Researcher: The target is the capsid assembly scaffolding protein of Lactococcus phage LL-H: MERKFLTDLGLNPDQVNSIMAQYGKDMQEYEGLEAERDALKKTSSELSSKIEDLKANSANVEELTKQIEKLKSDNENATKQLNAQKLDFAVTSTIKDFGAKNAKAVKALLNHDDIRFDSKGNLIGLEDQLKSLKDSDSYLFAEDKPAGKPIQAFPTGNPVAGGKDVSLHQKIAQRLKG

The starting minibinder is: SIEEQPELLAEISATEATIQALGDASAALAEKVDAAGNPPKSAIIKLFELLQQRNKSQQRLIRLLKRYAQVLEEDDNS

This is the structural model for those sequences.
């Protein structure tokens, strides 16, 4: 607002001075509000940037969690495969101790659905099948050898809880000595 | 042959012990992670690493057991 505008309207100098003084006050207040708005705008921009950073970190944790779930499943599947391999080893070792000339040939003739470890870790369902095969297909077997001792379960994993259980390597060593 | 078996048995034993130790460590950490409302990212990374190492050791043990079973079967074919 210019002083000339007010004097052209016919206002006296006292009236012009009073209006210009009030206008200056109002403009000063307006400039203060602009500064506050600009400060809030800067703060909002900074908070938006921090939110973007937090979102990226949360997505990274979500991806790791999905990978952990997959690894847990892979570990369970690997445990099942390990148990199958342990059973296969115990079967092969028992067939050899029973006097089989070719463990692979005898193993192919078994009903594997009946062969398992019981809750105490003993191999069950094999000895009866071997006896039957020896009666029906004696040419698969050498001279009479006693059936080997039952194969005990491998240790459960917690040494404190498992107590005196024999590890896989100890069972293998026992078979080789026997 | 018998000369190969002491070293293979040692590898089987060591791998089995490693799988057990990693299983115990991962189970303990998994329990803490599950109990925490907002677990630290470092705990989640460590759990991932333990499970990955355990899986690798399990795969190694599967291969070692297969190799040992093959040695036993080959002794029959002479």
């Amino acid at each position: 607002m210019e002083r000339k505008f007010l004097t052209d309207l016919g206002l006296n100098p006292d009236q012009v001075n009073s209006i210009m003084a009030q206008y200056g006050k109002d403009m000063q207040e307006y400039e203060g509000l602009e500064a506050e708005r600009d400060a809030l705008k800067k703060t909002s921009s900074e908070l938006s940037s921090k939110i973007e950073d937090l979102k990226a970190n949360s997505a990274n944790v979500e991806e790791l969690t999905k990978q952990i779930e997959k690894l847990k499943s892979d570990n369970e599947n690997a445990t099942k495969q390990l148990n199958a391999q342990k059973l296969d080893f115990a079967v092969t070792s028992t067939i050899k101790d029973f006097g089989a000339k070719n463990a692979k040939a005898v193993k192919a003739l078994l009903n594997h659905d009946d062969i398992r470890f019981d809750s105490k870790g003993n191999l069950i369902g094999l000895e009866d099948q071997l006896k039957s095969l020896k009666d029906s297909d004696s040419y698969l077997f050498a001279e009479d050898k006693p059936a080997g001792k039952p194969i005990q379960a491998f240790p459960t994993g917690n040494p404190v809880a498992g107590g005196k259980d024999v590890s896989l390597h100890q069972k293998i060593a026992q078979r080789l000595k026997g | 042959s018998i000369e190969e078996q002491p070293e293979l048995l040692a590898e089987i034993s060591a791998t089995e012990a490693t799988i057990q130790a990693l299983g115990d460590a991962s189970a303990a950490l998994a329990e803490k992670v599950d109990a925490a409302g907002n677990p630290p990212k470092s705990a989640i990374i460590k759990l991932f690493e333990l499970l990955q190492q355990r899986n690798k050791s399990q795969q190694r043990l599967i291969r070692l057991l297969k190799r040992y079973a093959q040695v036993l079967e080959e002794d029959d074919n002479s």

Where do they meet?

Modeller: The binder's second helix lies along a helical stretch of the target, from hydrophobic L64, I68 and L71, past polar N75 and T79, to L82, Q85 and F89. Its first helix reaches target L168 and I172. These structures and all binding outcomes are predictions from a modelled interface, not measurements.

Researcher: Binder F48, on the second helix, rests against target Q67, I68 and L71. What does F48E do?

Modeller: It is predicted to destabilize the complex severely, so the start remains the current lead. No reliable pose emerges, probably because burying a charge against this greasy patch is costly.

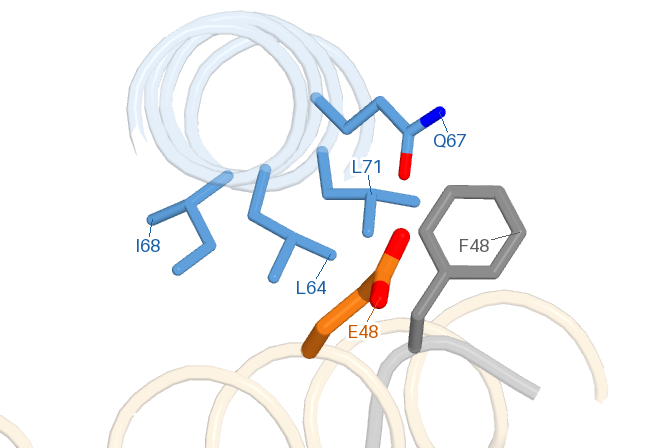
F48E beside target L64, Q67, I68 and L71, with the old side chain gray, the new one orange and target residues blue. In every panel, a dashed line is a polar contact in that particular model; the text follows the consensus of the predictions, so the two can differ.

Researcher: Binder S13, on the first helix, has no consistent target partner. What about S13A?

Modeller: Predicted binding is about the same, and the change is not kept. Alanine meets target R175 as the pose shifts, without evident benefit.

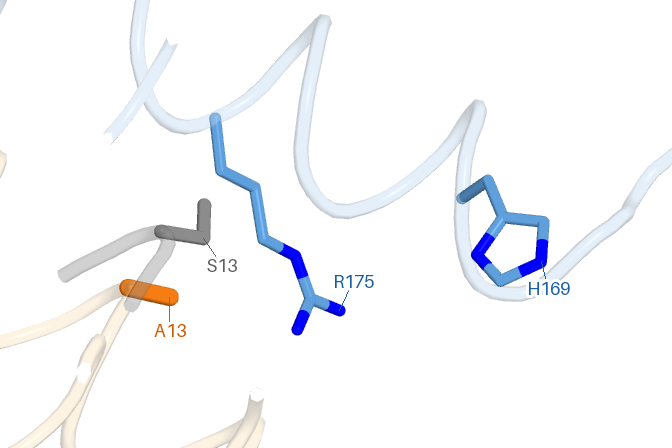
S13A near target H169 and R175.

Researcher: Midway along the second helix, binder Q58 hydrogen-bonds to target T79 and the N75 backbone, and touches A78 and L82. And Q58Y?

Modeller: That gives a large predicted loss, so glutamine stays. There is no trustworthy pose to inspect, but a bulky, rigid ring likely fits poorly in glutamine's space.

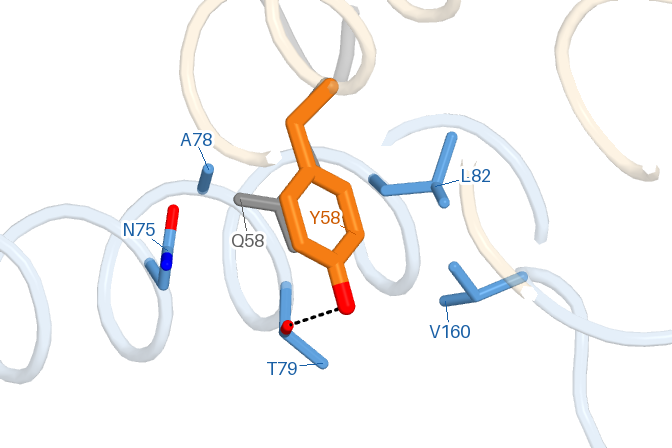
Q58Y among target N75, A78, T79 and L82.

Researcher: Back at the binder's unengaged S13, how does S13Q fare?

Modeller: Predicted binding holds level, and serine stays. Glutamine grazes target R175 in a shifted pose. Binder I12 gains target L176 while binder F48 loses target I68, so gains and losses may cancel.

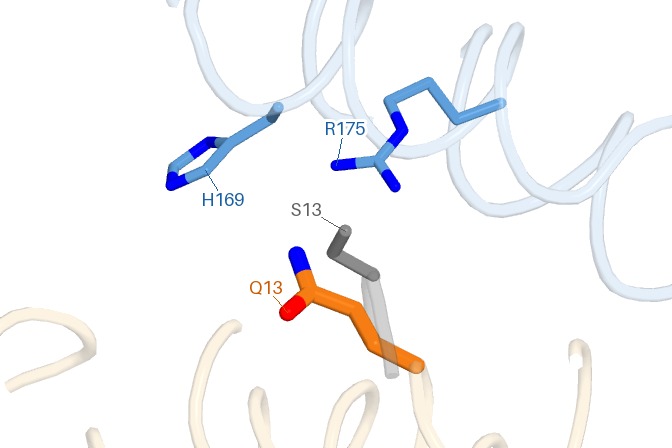
S13Q near target H169 and R175.

Researcher: What if F48L replaces the ring lying against target Q67, I68 and L71?

Modeller: Predicted binding is stronger, and this variant becomes the current lead. Leucine keeps those partners, while binder N55 gains a hydrogen bond to the target's D74 backbone. A smaller, still hydrophobic side chain may let the helices settle together more comfortably.

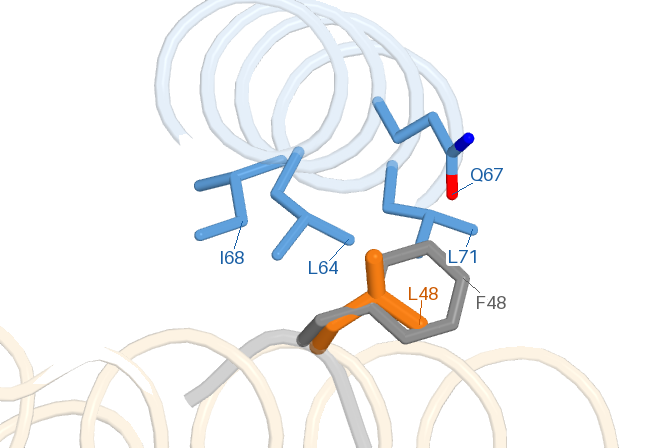
F48L against target L64, Q67, I68 and L71.

Researcher: On the second helix, binder K41 touches target L64, binder L48 covers that same patch, and binder E73 forms a salt bridge with target K107. What about K41N, L48V and E73Q together?

Modeller: Predicted binding is weaker, so none carries forward. Asparagine only brushes target N57 and V61, valine misses target L71, and the salt bridge disappears. Reduced packing and lost charge pairing could both contribute, but this variant cannot separate them.

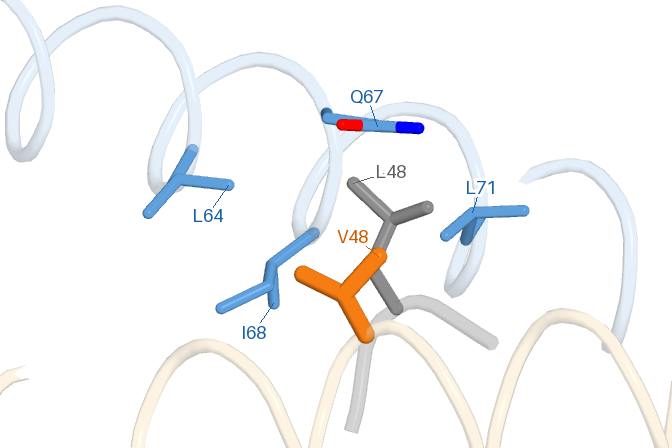
L48V against target L64, Q67, I68 and L71.

Researcher: Along that helix, binder L47 touches target I68, binder Q58 bonds to target N75 and T79, and binder L72 meets target T92, S93 and K96. What do L47W, Q58T and L72E do?

Modeller: Predicted stability is essentially unchanged, and the current lead stands. Tryptophan retains target I68. Threonine keeps target A78 and L82 but drops the hydrogen bonds, while glutamate forms salt bridges with target K96 and R175, which may compensate.

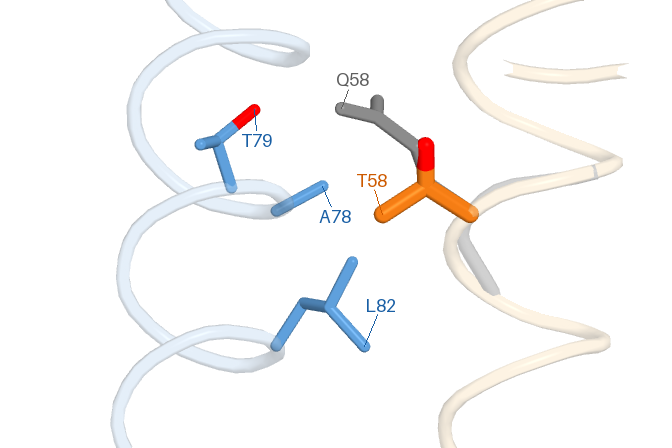
Q58T near target A78, T79 and L82, with the old binder laid onto the new pose.

Researcher: Binder E7, on the first helix, and Q53, on the second, lack lasting target contacts, while binder K66 leans on target Q85. What about E7R, Q53R and K66A?

Modeller: Together they are predicted to stabilize the complex, and all enter the current lead. Neither arginine engages the target steadily. Alanine only skims target Q85, which binder I62 now contacts, including through a backbone hydrogen bond. Trimming lysine may make room, or the altered overall charge may help, but no single change can take the credit.

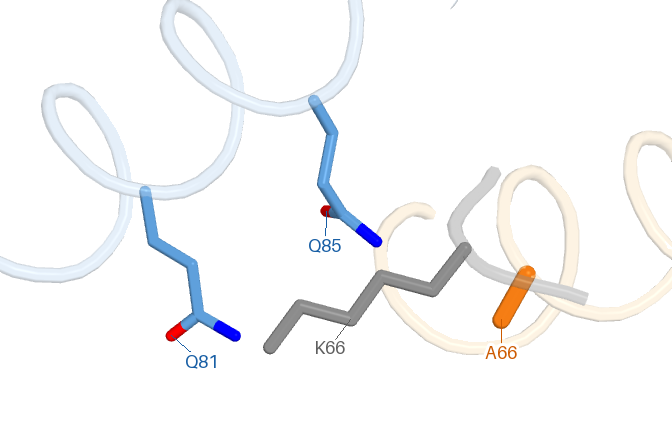
K66A beside target Q81 and Q85.

Researcher: Binder P6, in the first helix, has no regular partner. Binder L48 now touches target L64, Q67, I68 and L71, and binder Q52 also meets L71. What follows from P6I, L48V and Q52V?

Modeller: There is no clear predicted gain or loss, so they are set aside. Isoleucine reaches target L168, binder V48 keeps only target I68 and L71, and binder V52 retains L71. New first-helix contacts might offset the thinner packing at 48.

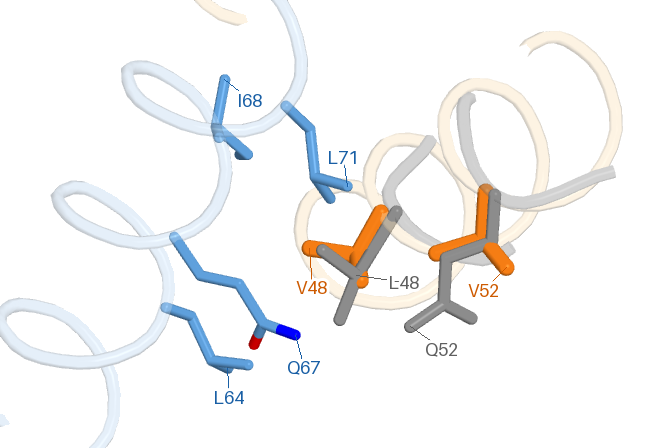
L48V and Q52V against target L64, Q67, I68 and L71.

Researcher: Binder A66 makes only glancing contact with target Q85. And A66N?

Modeller: Predicted binding is similar, and alanine stays. Asparagine hydrogen-bonds to target Q85, but binder I62 loses its hold on that residue, so one interaction apparently replaces another.

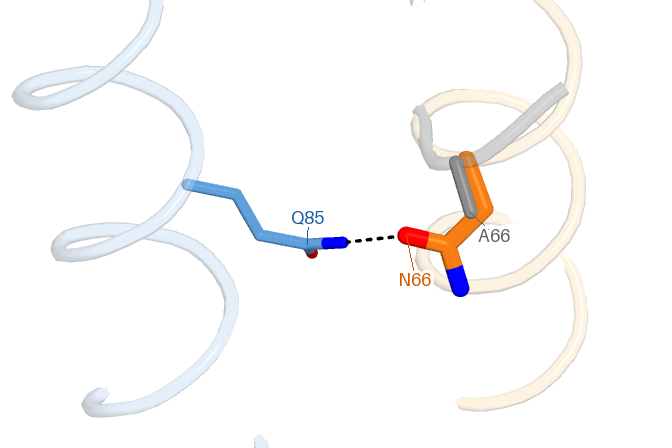
A66N beside target Q85.

Researcher: Binder R54, on the second helix, lies against target N75 and hydrogen-bonds to it. What does R54L do?

Modeller: It is predicted to be roughly neutral and is not kept. Leucine still touches target N75, and the pose shifts, bringing binder L9 and I12 against target P155. The hydrogen bond seems dispensable or compensated.

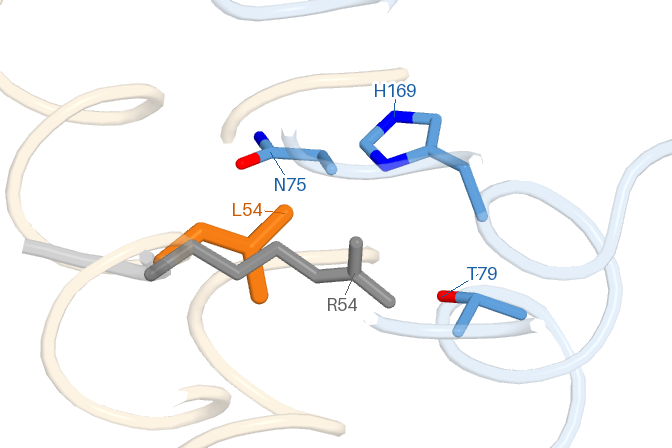
R54L near target N75, T79 and H169.

Researcher: Farther along, binder L65 sits against target Q85. What about L65N?

Modeller: That brings a predicted gain and becomes the current lead. Asparagine hydrogen-bonds to target Q85 and H169 and touches F89. Binder N55 also bonds to target N75, which binder R54 releases. An amide probably suits this partly polar spot because it satisfies partners that leucine cannot.

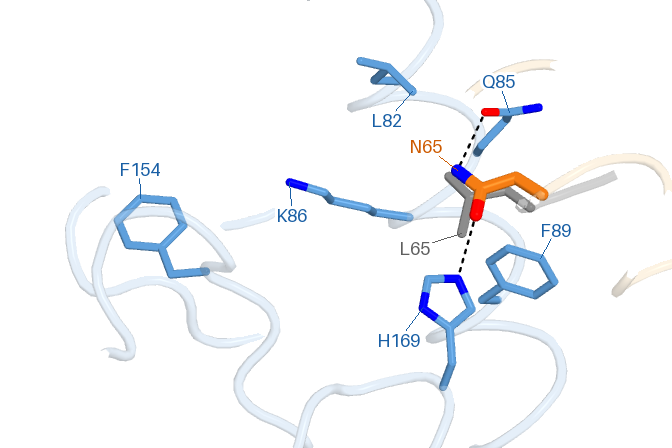
L65N among target L82, Q85, F89 and H169.

Researcher: With binder L48 against target Q67, I68 and L71, what does L48V do alone?

Modeller: Predicted binding hardly moves, and leucine stays. Valine keeps only target I68, yet seems hydrophobic enough. This suggests that the earlier loss with K41N and E73Q was not valine's doing alone, although the surrounding sequence differs.

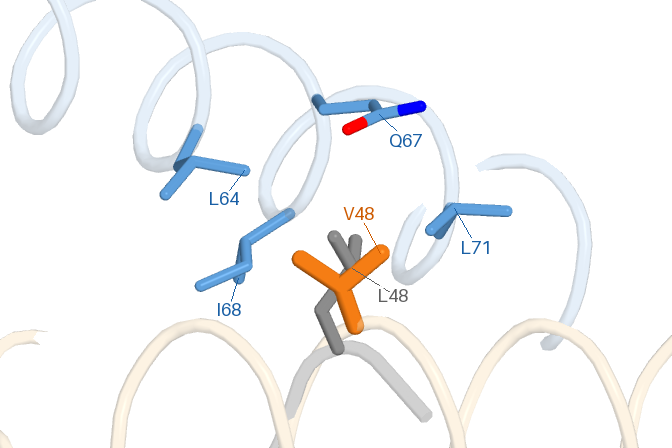
L48V beside target L64, Q67, I68 and L71.

Researcher: Binder I12, on the first helix, touches target H169. How does I12E fare?

Modeller: Predicted stability is comparable, so isoleucine remains. Glutamate still meets target H169, perhaps leaving its charge exposed to water.

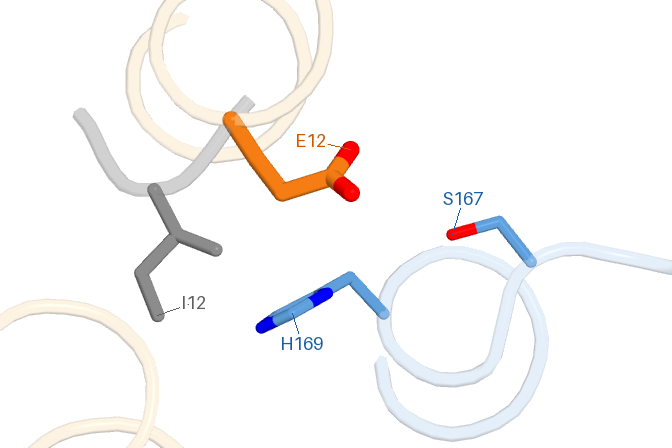
I12E near target S167 and H169.

Researcher: Which variant ranks best overall?

Modeller: The one carrying E7R, F48L, Q53R, L65N and K66A, with a confidently modelled interface and far stronger predicted binding than the start: SIEEQPRLLAEISATEATIQALGDASAALAEKVDAAGNPPKSAIIKLLELLQRRNKSQQRLIRLNARYAQVLEEDDNS

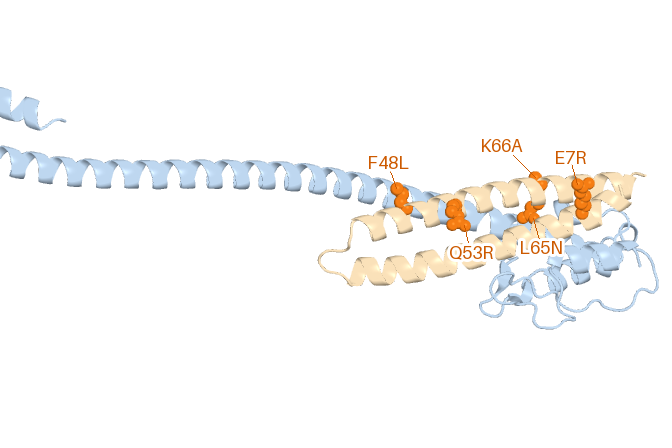
The whole final complex, with the target pale blue, the binder pale orange and side chains that differ from the start as orange spheres.

Researcher: What does this target want from a binder?

Modeller: The predictions favor a long helix that matches the target's alternating greasy and polar patches. Hydrophobic binder I44, L47, L48 and L51 cover target V61, L64, I68 and L71. At binder position 48, leucine outranks phenylalanine and valine is tolerated. Binder L61 and I62 cover target L82, binder Y68 and A69 meet target F89, and binder D76 pairs with target K96.

Between these, the predictions favor amides: binder Q58 facing target N75 and T79, and binder N65 linking target Q85 and H169. Threonine at 58 is tolerated in combination, and alanine at 66 is favored together with arginines at 7 and 53. They argue against glutamate at binder position 48 and a bulky ring at 58, while extra first-helix contacts bring no consistent predicted gain.